# A nanobody interface with a DUF6948 domain-containing protein

Target, a DUF6948 domain-containing protein from Sphingomonadales (possibly a single domain of it): MNDTNTTAAGKPVIVRTYSAGVHFGYLLERDGKEVRLASSRRLWRWYGAWTLSEIATSGLDTSKSKVAAPVEITLTEAIEIIDCTPEAVQSIEAAQWAA

Starting binder, a 123-residue nanobody: QLQLQESGPGLVKPSETLSLTCTVSGGSVSSDYYFWSWIRQPPGKGLEWIGHILASGWTLYNPSLENRVTISVDTSKNQFSLKLSSVTAADTAVYYCARRNIRTFDRLAFDYRGQGTLVTVSS

The two are predicted to dock like this:
């Protein structure tokens, strides 16, 4: 747990990775392409949005989308880090973890 | 040793703005990785999450209240504040400020909470 030494401010983001999918979480640290997220949820499958920008702006369909249970994770090849709006965070966090 | 203390008027007239301040001692409101939160408990009911603010100023509010709520942080005074506009009798409750680590999911999973202050909305 790195809660005393990071400059990331804990803001909510969506991160697209080169080969490890798409993740929502609270930004703990960033070092180049490496990104550490708290309470991170992988977006397995999303509905109600076409693009990651739409998800980060307006959210997703919480009943149809598959959003994983949360973990702390280090993503080793982040391509995009997209700031989330409050509306998007409400949507993503309301999604139940799908089996 | 972190302590949170609510302060503000205990009686507010209908249609006016409820205003509370949380003073943080034994720690810093500027600490990263915490949601600085406001919650309330109406008489005979469970806790209701009102909203929270990050040290950066980023806020999230309960959708049922969001058009009436403003939460702000004043790092120079080590305080964060709640304003709830256009109050009615339904807003009578014990109000608490609280800290939640961003590594938790439950919006009510606080590691520290104030003692609470009763705010009554009445003529």
């Amino acid at each position: 747990m790195n809660d005393t030494n990071t400059t990331a401010a804990g803001k909510p983001v969506i991160v697209r990775t080169y080969s490890a999918g798409v993740h929502f979480g609270y930004l703990l640290e960033r070092d180049g392409k490496e990104v550490r997220l708290a309470s991170s949820r992988r977006l397995w499958r999303w509905y109600g949005a076409w693009t990651l920008s739409e998800i980060a702006t307006s959210g997703l369909d919480t009943s149809k989308s598959k959003v994983a249970a949360p973990v702390e994770i280090t993503l080793t090849e982040a391509i995009e880090i997209i700031d989330c709006t409050p509306e998007a965070v409400q949507s993503i966090e309301a999604a139940q973890w799908a089996a | 040793q972190l302590q949170l203390q609510e302060s503000g008027p205990g009686l507010v007239k209908p249609s006016e703005t409820l205003s509370l301040t949380c003073t943080v001692s034994g720690g810093s409101v500027s600490s990263d990785y915490y949601f600085w939160s406001w919650i309330r408990q109406p008489p005979g009911k469970g806790l209701e999450w009102i909203g929270h603010i990050l040290a950066s100023g980023w806020t999230l509010y309960n959708p049922s209240l969001e058009n009436r709520v403003t939460i702000s942080v004043d790092t120079s005074k080590n305080q964060f504040s709640l304003k709830l506009s256009s109050v009615t009798a339904a807003d009578t409750a014990v109000y608490y400020c609280a800290r939640r680590n961003i590594r938790t999911f439950d919006r009510l999973a606080f590691d520290y909470r104030g003692q609470g202050t009763l705010v009554t909305v009445s003529s």

The site spanned strands, loops and a helix of the target. From the binder's CDR1, Asp32, Tyr33 and Phe35 lay against target Ala9, Leu28 and Tyr26, respectively. From CDR2, Trp58 covered target Pro12, Pro86 and Val89, and Leu60 met Pro86 and Gln90. CDR3 ran past target Ala38, Ser39 and Pro70, with salt bridges from Arg103 to target Glu72 and from Arg107 to target Glu93.

All structures and binding outcomes were computed, and none was measured experimentally. Numbering is sequential along each chain and follows no antibody scheme. Each variant was made by mutating the baseline, the best binder so far, and was compared with it.

## The CDR loops across the strands

Variant 1 combined tyrosine 33 to valine, leucine 60 to asparagine and phenylalanine 105 to tyrosine, and was predicted to be severely damaging. The original residues had rested on target Leu28, on Pro86 and Gln90, and on Ser39 and Pro70, respectively. The variant could not be placed reliably, and the starting design remained the baseline.

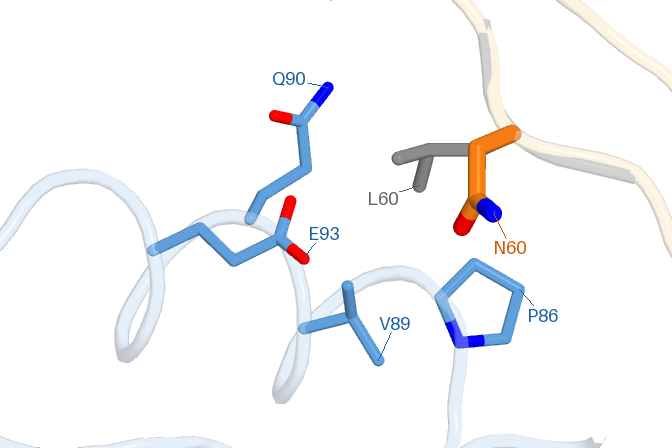
Leucine 60 (gray) to asparagine (orange), overlaid on the earlier pose, with target Pro86, Val89, Gln90 and Glu93 (blue). Each close-up shows one of several predicted models, with close polar atoms joined by dashes; the discussion ignores those that don't recur across predictions.

Variant 2 changed aspartate 32 to leucine, leucine 54 to isoleucine and arginine 103 to tyrosine. The predicted effect was positive, and all three mutations were carried forward. In a shifted pose, Leu32 reached target Leu28 as well as Ala9, and Ile54 settled against target Gly10 and Tyr26, where leucine had only grazed the surface.

Tyr103 lay on target Ala38 and Ser39 and hydrogen-bonded to Glu72 and the Ser39 backbone. The salt bridge was gone, but so was a positive charge close to target Arg36. Binder Tyr33 also exchanged its hydrogen bond to the target Leu28 backbone for bonds to Arg36 and Glu72. Better packing and less repulsion may both have contributed.

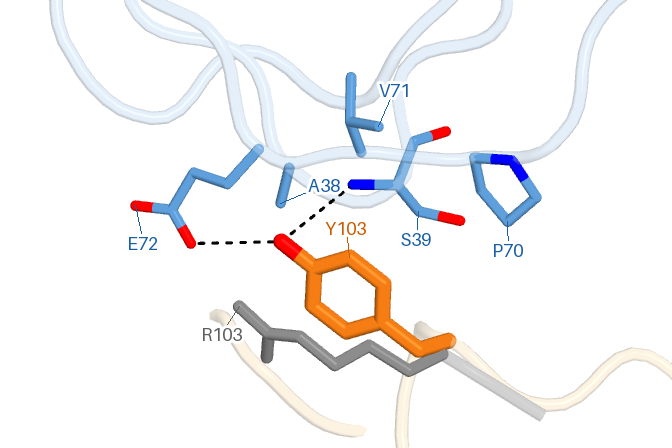
Arginine 103 to tyrosine, with the old binder overlaid on the new pose, beside target Ala38, Ser39, Pro70 and Glu72.

Variant 3, phenylalanine 105 to leucine, was predicted to be advantageous and became the baseline. Both side chains contacted target Arg41 and Pro70, and the gains appeared elsewhere: binder Leu32 reached target Gly10, Tyr103 reached target Pro70, and Arg107 hydrogen-bonded to target Gln90. The smaller side chain may have let the binder seat more closely.

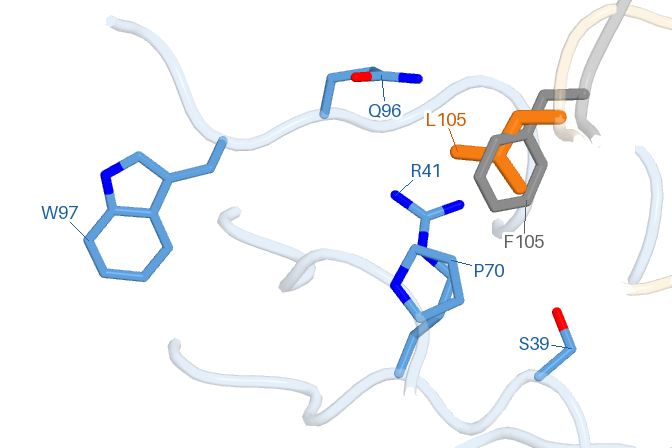
Phenylalanine 105 to leucine, with target Ser39, Arg41 and Pro70.

Variant 4 carried tyrosine 103 to arginine, leucine 105 to phenylalanine and arginine 107 to proline, with a strongly negative predicted effect. No dependable pose emerged. Besides reversing two retained mutations, it removed the side chain that engaged target Gln90 and Glu93, and proline could have constrained the CDR3 backbone. These effects could not be separated.

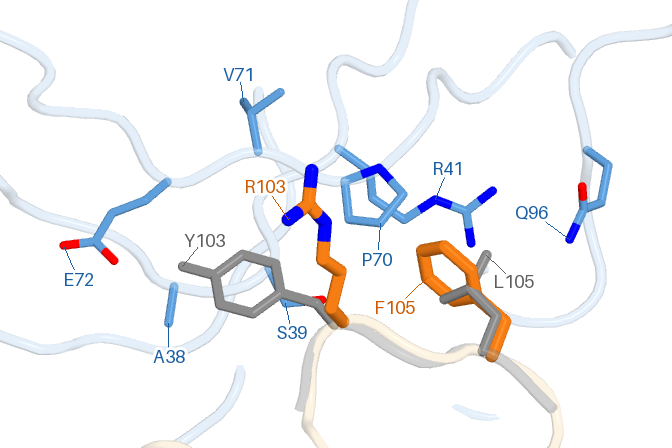
Tyrosine 103 to arginine and leucine 105 to phenylalanine, overlaid on the earlier pose, with target Ser39, Arg41, Pro70 and Glu72.

## CDR2 between the N-terminal segment and the helix

Variant 5 introduced isoleucine 54 to asparagine, serine 56 to tyrosine and tyrosine 61 to phenylalanine. It was predicted to be tolerated, without clear gain, and was not retained. Asn54 traded packing on target Gly10 and Tyr26 for a hydrogen bond to the Gly10 backbone. Tyr56 spread along target Ala8 to Lys11, where serine had met only Gly10, so gains and losses may have cancelled. Phe61 kept the bond to target Gln90, which came from the binder's backbone and needed no hydroxyl.

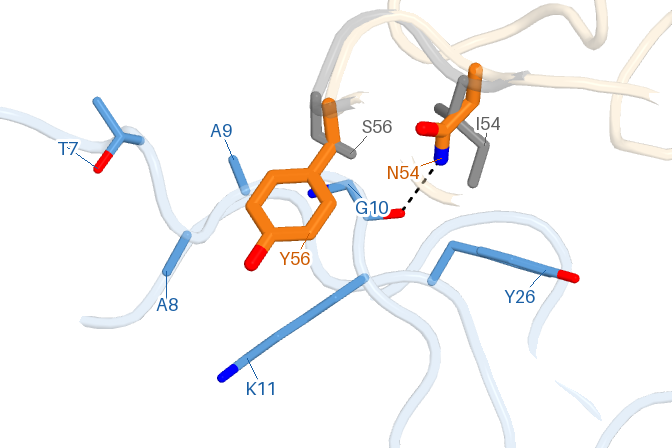
Serine 56 to tyrosine and isoleucine 54 to asparagine, with target Thr7 to Lys11 and Tyr26.

For variant 6, leucine 60 to isoleucine, the predicted effect was negative. Ile60 added target Val89 to its contacts with Pro86 and Gln90, but binder Leu32 and Ser56 lost target Gly10, and Ile54 lost target Tyr26. Branching nearer the backbone may have altered how CDR2 sat on the helix, so that a local gain cost packing elsewhere.

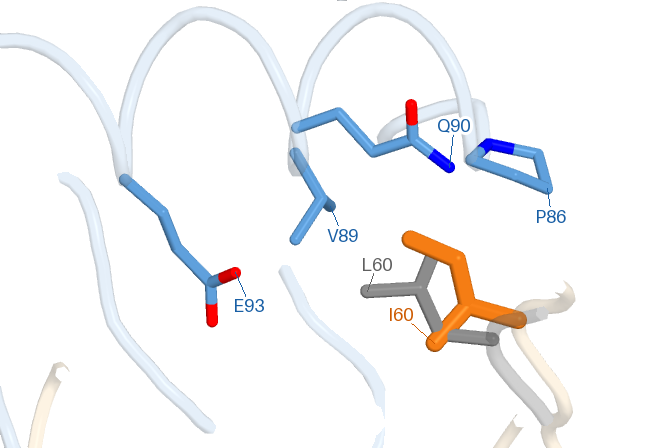
Leucine 60 to isoleucine, with target Pro86, Val89, Gln90 and Glu93.

## CDR2 and CDR3 at the helix and neighbouring loops

Variant 7 combined tryptophan 58 to phenylalanine, leucine 105 to tyrosine and arginine 107 to lysine, and was predicted to be highly damaging. The binder adopted a different pose. Residue 58 left target Pro12, Pro86 and Val89 for Thr62, while residue 105 moved to the target's N-terminal segment and nearby strands. Lys107 only brushed target Glu93. Keeping an aromatic ring at 58 and a positive charge at 107 did not preserve the interface in this combination.

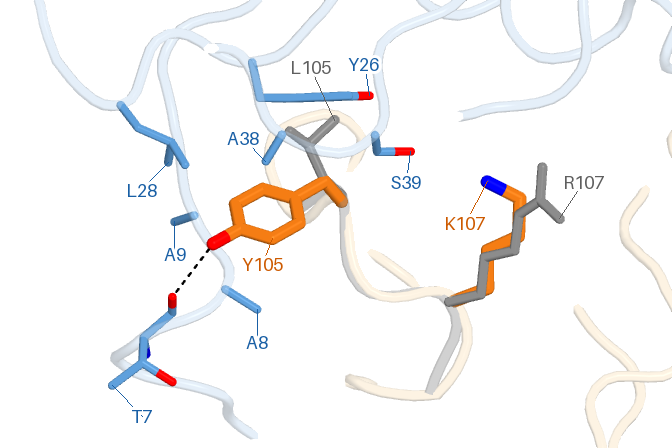
Leucine 105 to tyrosine and arginine 107 to lysine, with the old binder overlaid on the new pose, beside target Ala8, Ala9, Tyr26 and Leu28.

Variant 8, leucine 105 to tyrosine alone, was predicted to be damaging. Tyr105 kept target Arg41 and Pro70, reached Glu93 and hydrogen-bonded to Ser39, so the contacts did not explain the decline. Because phenylalanine had also fared worse than leucine, an aromatic ring may be too bulky or rigid here.

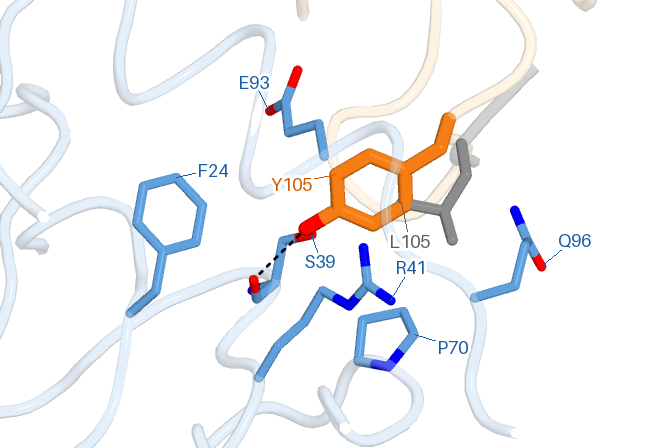
Leucine 105 to tyrosine, with target Ser39, Arg41, Pro70 and Glu93.

In variant 9, arginine 107 to alanine had a large negative predicted effect. Alanine could supply neither the salt bridge to target Glu93 nor the hydrogen bond to Gln90, and the binder's position became uncertain. As this was the only mutation, Arg107 appeared to be an important anchor on the helix.

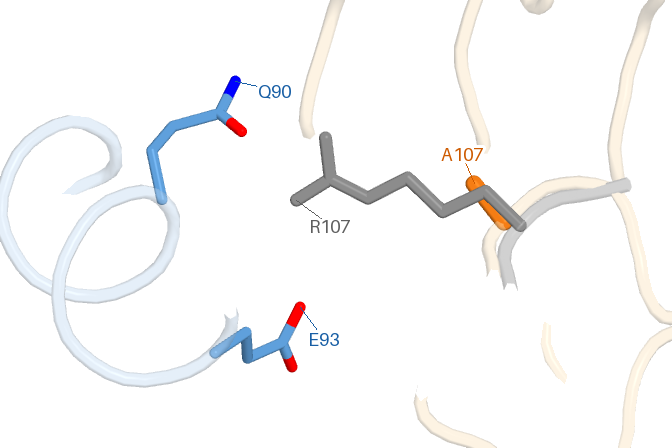
Arginine 107 to alanine, overlaid on the earlier pose, with target Gln90 and Glu93.

## Aromatic contacts across the site

Variant 10 changed tyrosine 33 to glutamate, threonine 59 to leucine and leucine 60 to histidine. The predicted effect was strongly negative, and no reliable complex was obtained. Tyr33 had lain on target Leu28 and bonded to Arg36 and Glu72, and glutamate there might be repelled by Glu72. Histidine would bring a polar ring against target Pro86, whereas Thr59 had made no consistent contact.

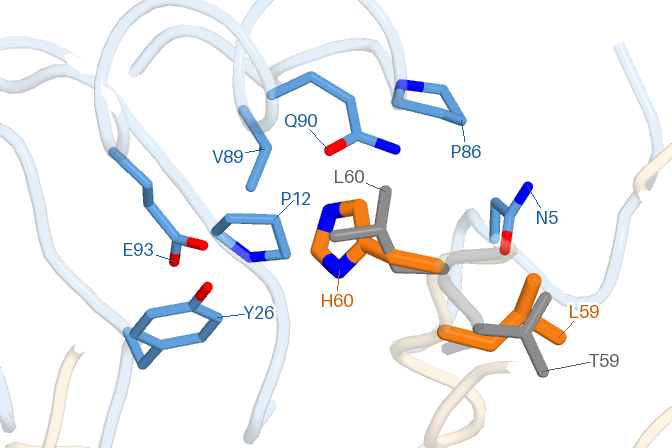
Leucine 60 to histidine and threonine 59 to leucine, overlaid on the earlier pose, with target Pro12, Pro86, Val89 and Gln90.

Tyrosine 33 to leucine, phenylalanine 35 to leucine and arginine 107 to asparagine made up variant 11, which was predicted to be severely damaging. It had no well-defined pose. The rings that had covered target Leu28 and Tyr26 were removed, as was the charge paired with target Glu93. Since losing Arg107 alone had been so costly, this variant said little about the CDR1 rings.

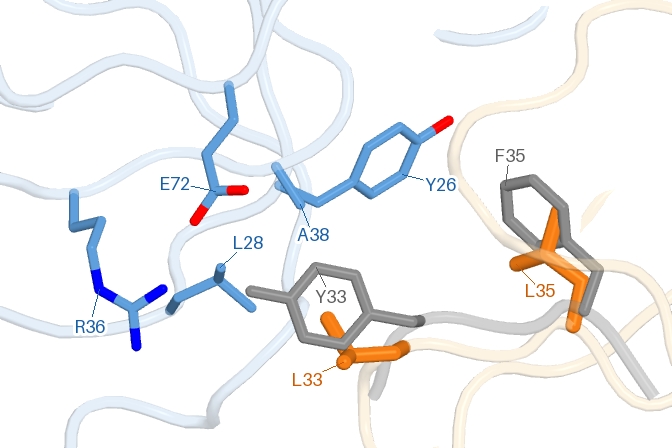
Tyrosine 33 to leucine and phenylalanine 35 to leucine, with target Tyr26, Leu28, Arg36 and Glu72.

Variant 12 joined tryptophan 58 to leucine, tyrosine 103 to alanine and arginine 107 to threonine, with a strongly negative predicted effect. Each mutation shrank an interface side chain: the first over target Pro12, Pro86 and Val89, the second around Ser39 and Glu72, and the third at Gln90 and Glu93. The binder could not be positioned with confidence, and no single cause was isolated.

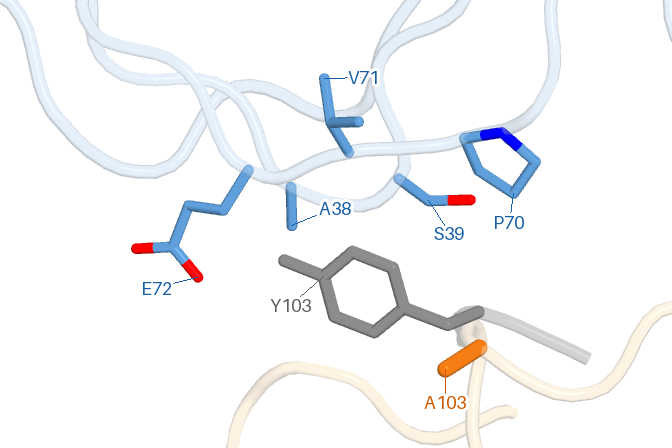
Tyrosine 103 to alanine, overlaid on the earlier pose, with target Ala38, Ser39 and Pro70 to Glu72.

## CDR3 near target Ser39 and CDR2 near target Pro86

Variant 13, isoleucine 102 to tryptophan, was predicted to be highly damaging. Ile102 had fitted against target Tyr26, Ala38 and Ser39 while its backbone hydrogen-bonded to Ser39. No trustworthy pose was found with tryptophan. A backbone bond requires close approach, which the large indole may have prevented.

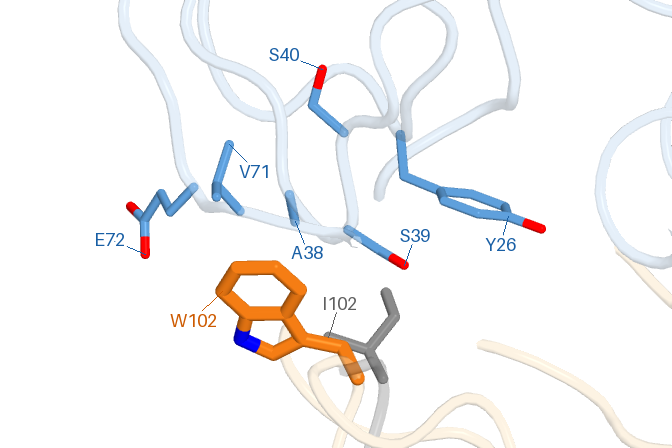
Isoleucine 102 to tryptophan, with target Tyr26, Ala38 and Ser39.

For variant 14, tyrosine 103 to arginine, the predicted effect was strongly negative. Tyrosine had covered target Ala38, Ser39 and Pro70 to Glu72 and bonded to Glu72. Arginine made only glancing contact and did not recover the salt bridge of the starting design. Binder Tyr33 also lost target Glu72, and Leu32 lost target Gly10. In this background, a neutral ring apparently suited the patch better than a flexible cation, perhaps partly because target Arg36 lay nearby.

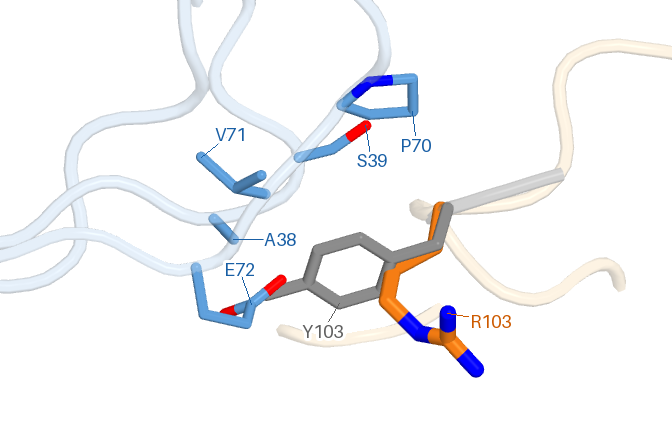
Tyrosine 103 to arginine, with target Ala38, Ser39 and Pro70 to Glu72.

Variant 15 combined tryptophan 58 to isoleucine, isoleucine 102 to lysine and tyrosine 103 to leucine, and was predicted to be severely damaging. Its placement was unresolved. Plausible costs included less coverage of target Pro12 and Pro86, a charge against target Tyr26 and Ala38, and loss of the hydroxyl that had bonded to target Glu72.

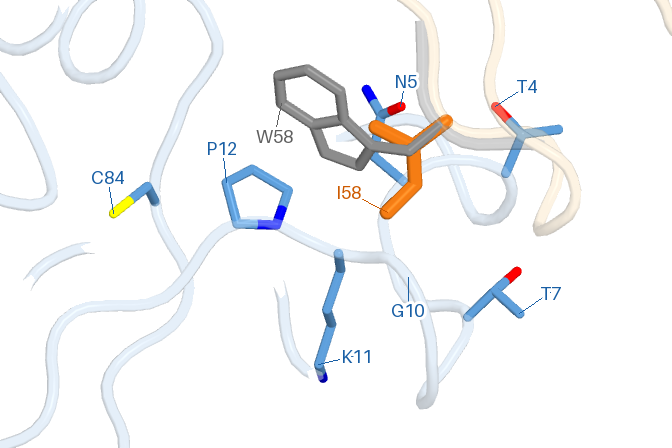
Tryptophan 58 to isoleucine, overlaid on the earlier pose, with target Gly10, Lys11, Pro12 and Cys84.

In variant 16, leucine 60 to asparagine alone had a large negative predicted effect and left no reliable pose. Asparagine is close to leucine in size but polar, which suggested that the contact with target Pro86 and Gln90 depended on a nonpolar surface. This mutation might also have accounted for the outcome of variant 1, although the background differed.

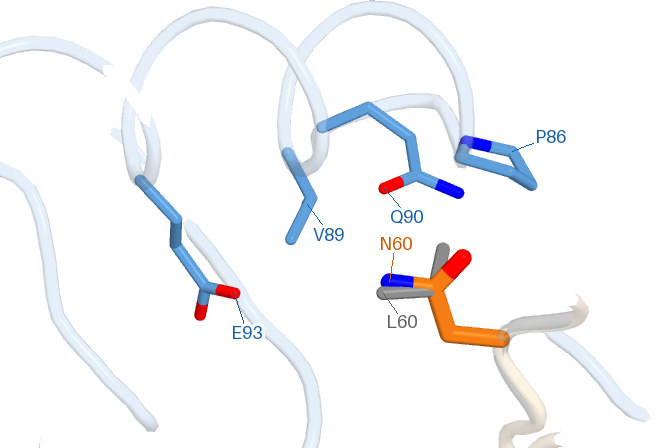
Leucine 60 to asparagine, overlaid on the earlier pose, with target Pro86, Val89, Gln90 and Glu93.

Variant 17, isoleucine 102 to phenylalanine, was predicted to be highly damaging. The pose shifted, and Phe102 merely skimmed target Tyr26, without the backbone bond to Ser39. Binder Leu32 lost target Gly10 and Leu28, and Tyr103 lost target Ala38. Together with the tryptophan result, this implied too little room for an aromatic ring.

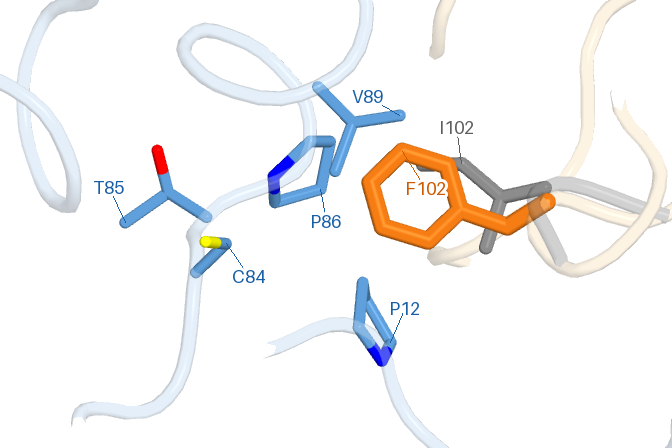
Isoleucine 102 to phenylalanine, with the old binder overlaid on the new pose, and target Pro12, Cys84, Pro86 and Val89.

## The interface as a whole

The best design was variant 3: QLQLQESGPGLVKPSETLSLTCTVSGGSVSSLYYFWSWIRQPPGKGLEWIGHIIASGWTLYNPSLENRVTISVDTSKNQFSLKLSSVTAADTAVYYCARRNIYTLDRLAFDYRGQGTLVTVSS

It carried aspartate 32 to leucine, leucine 54 to isoleucine, arginine 103 to tyrosine and phenylalanine 105 to leucine. Their combined predicted effect relative to the start was strongly positive, and the interface was modelled with moderate confidence.

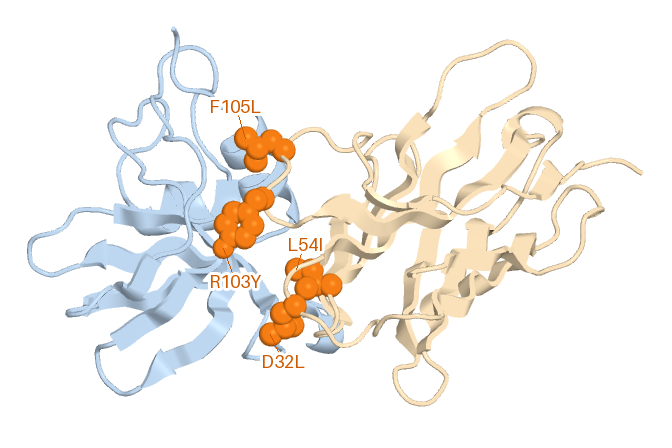
The final complex, with the target pale blue, the binder pale orange and side chains that differ from the start as orange spheres.

On the target helix, the predictions favored binder Arg107 to engage Gln90 and Glu93, and nonpolar Leu60 against Pro86. Around target Ala38 and Ser39, they favored compact, aliphatic Ile102 with its backbone hydrogen bond, followed by Tyr103, whose ring packed broadly while its hydroxyl reached target Glu72. At binder position 105, leucine was preferred against target Arg41 and Pro70. Single mutations supported each of these choices.

Binder Tyr33, Phe35 and Trp58 supplied aromatic contacts, and Leu32 and Ile54 added nonpolar packing near target Gly10, but these positions were changed only in combinations, so their individual importance remained uncertain. Positions 54, 56 and 61 tolerated one joint substitution. The predictions disfavored aromatic rings at 102 or 105, arginine in place of Tyr103, asparagine or isoleucine at 60, and removal of Arg107. Additional contacts at a mutated residue were not enough on their own to improve predicted binding.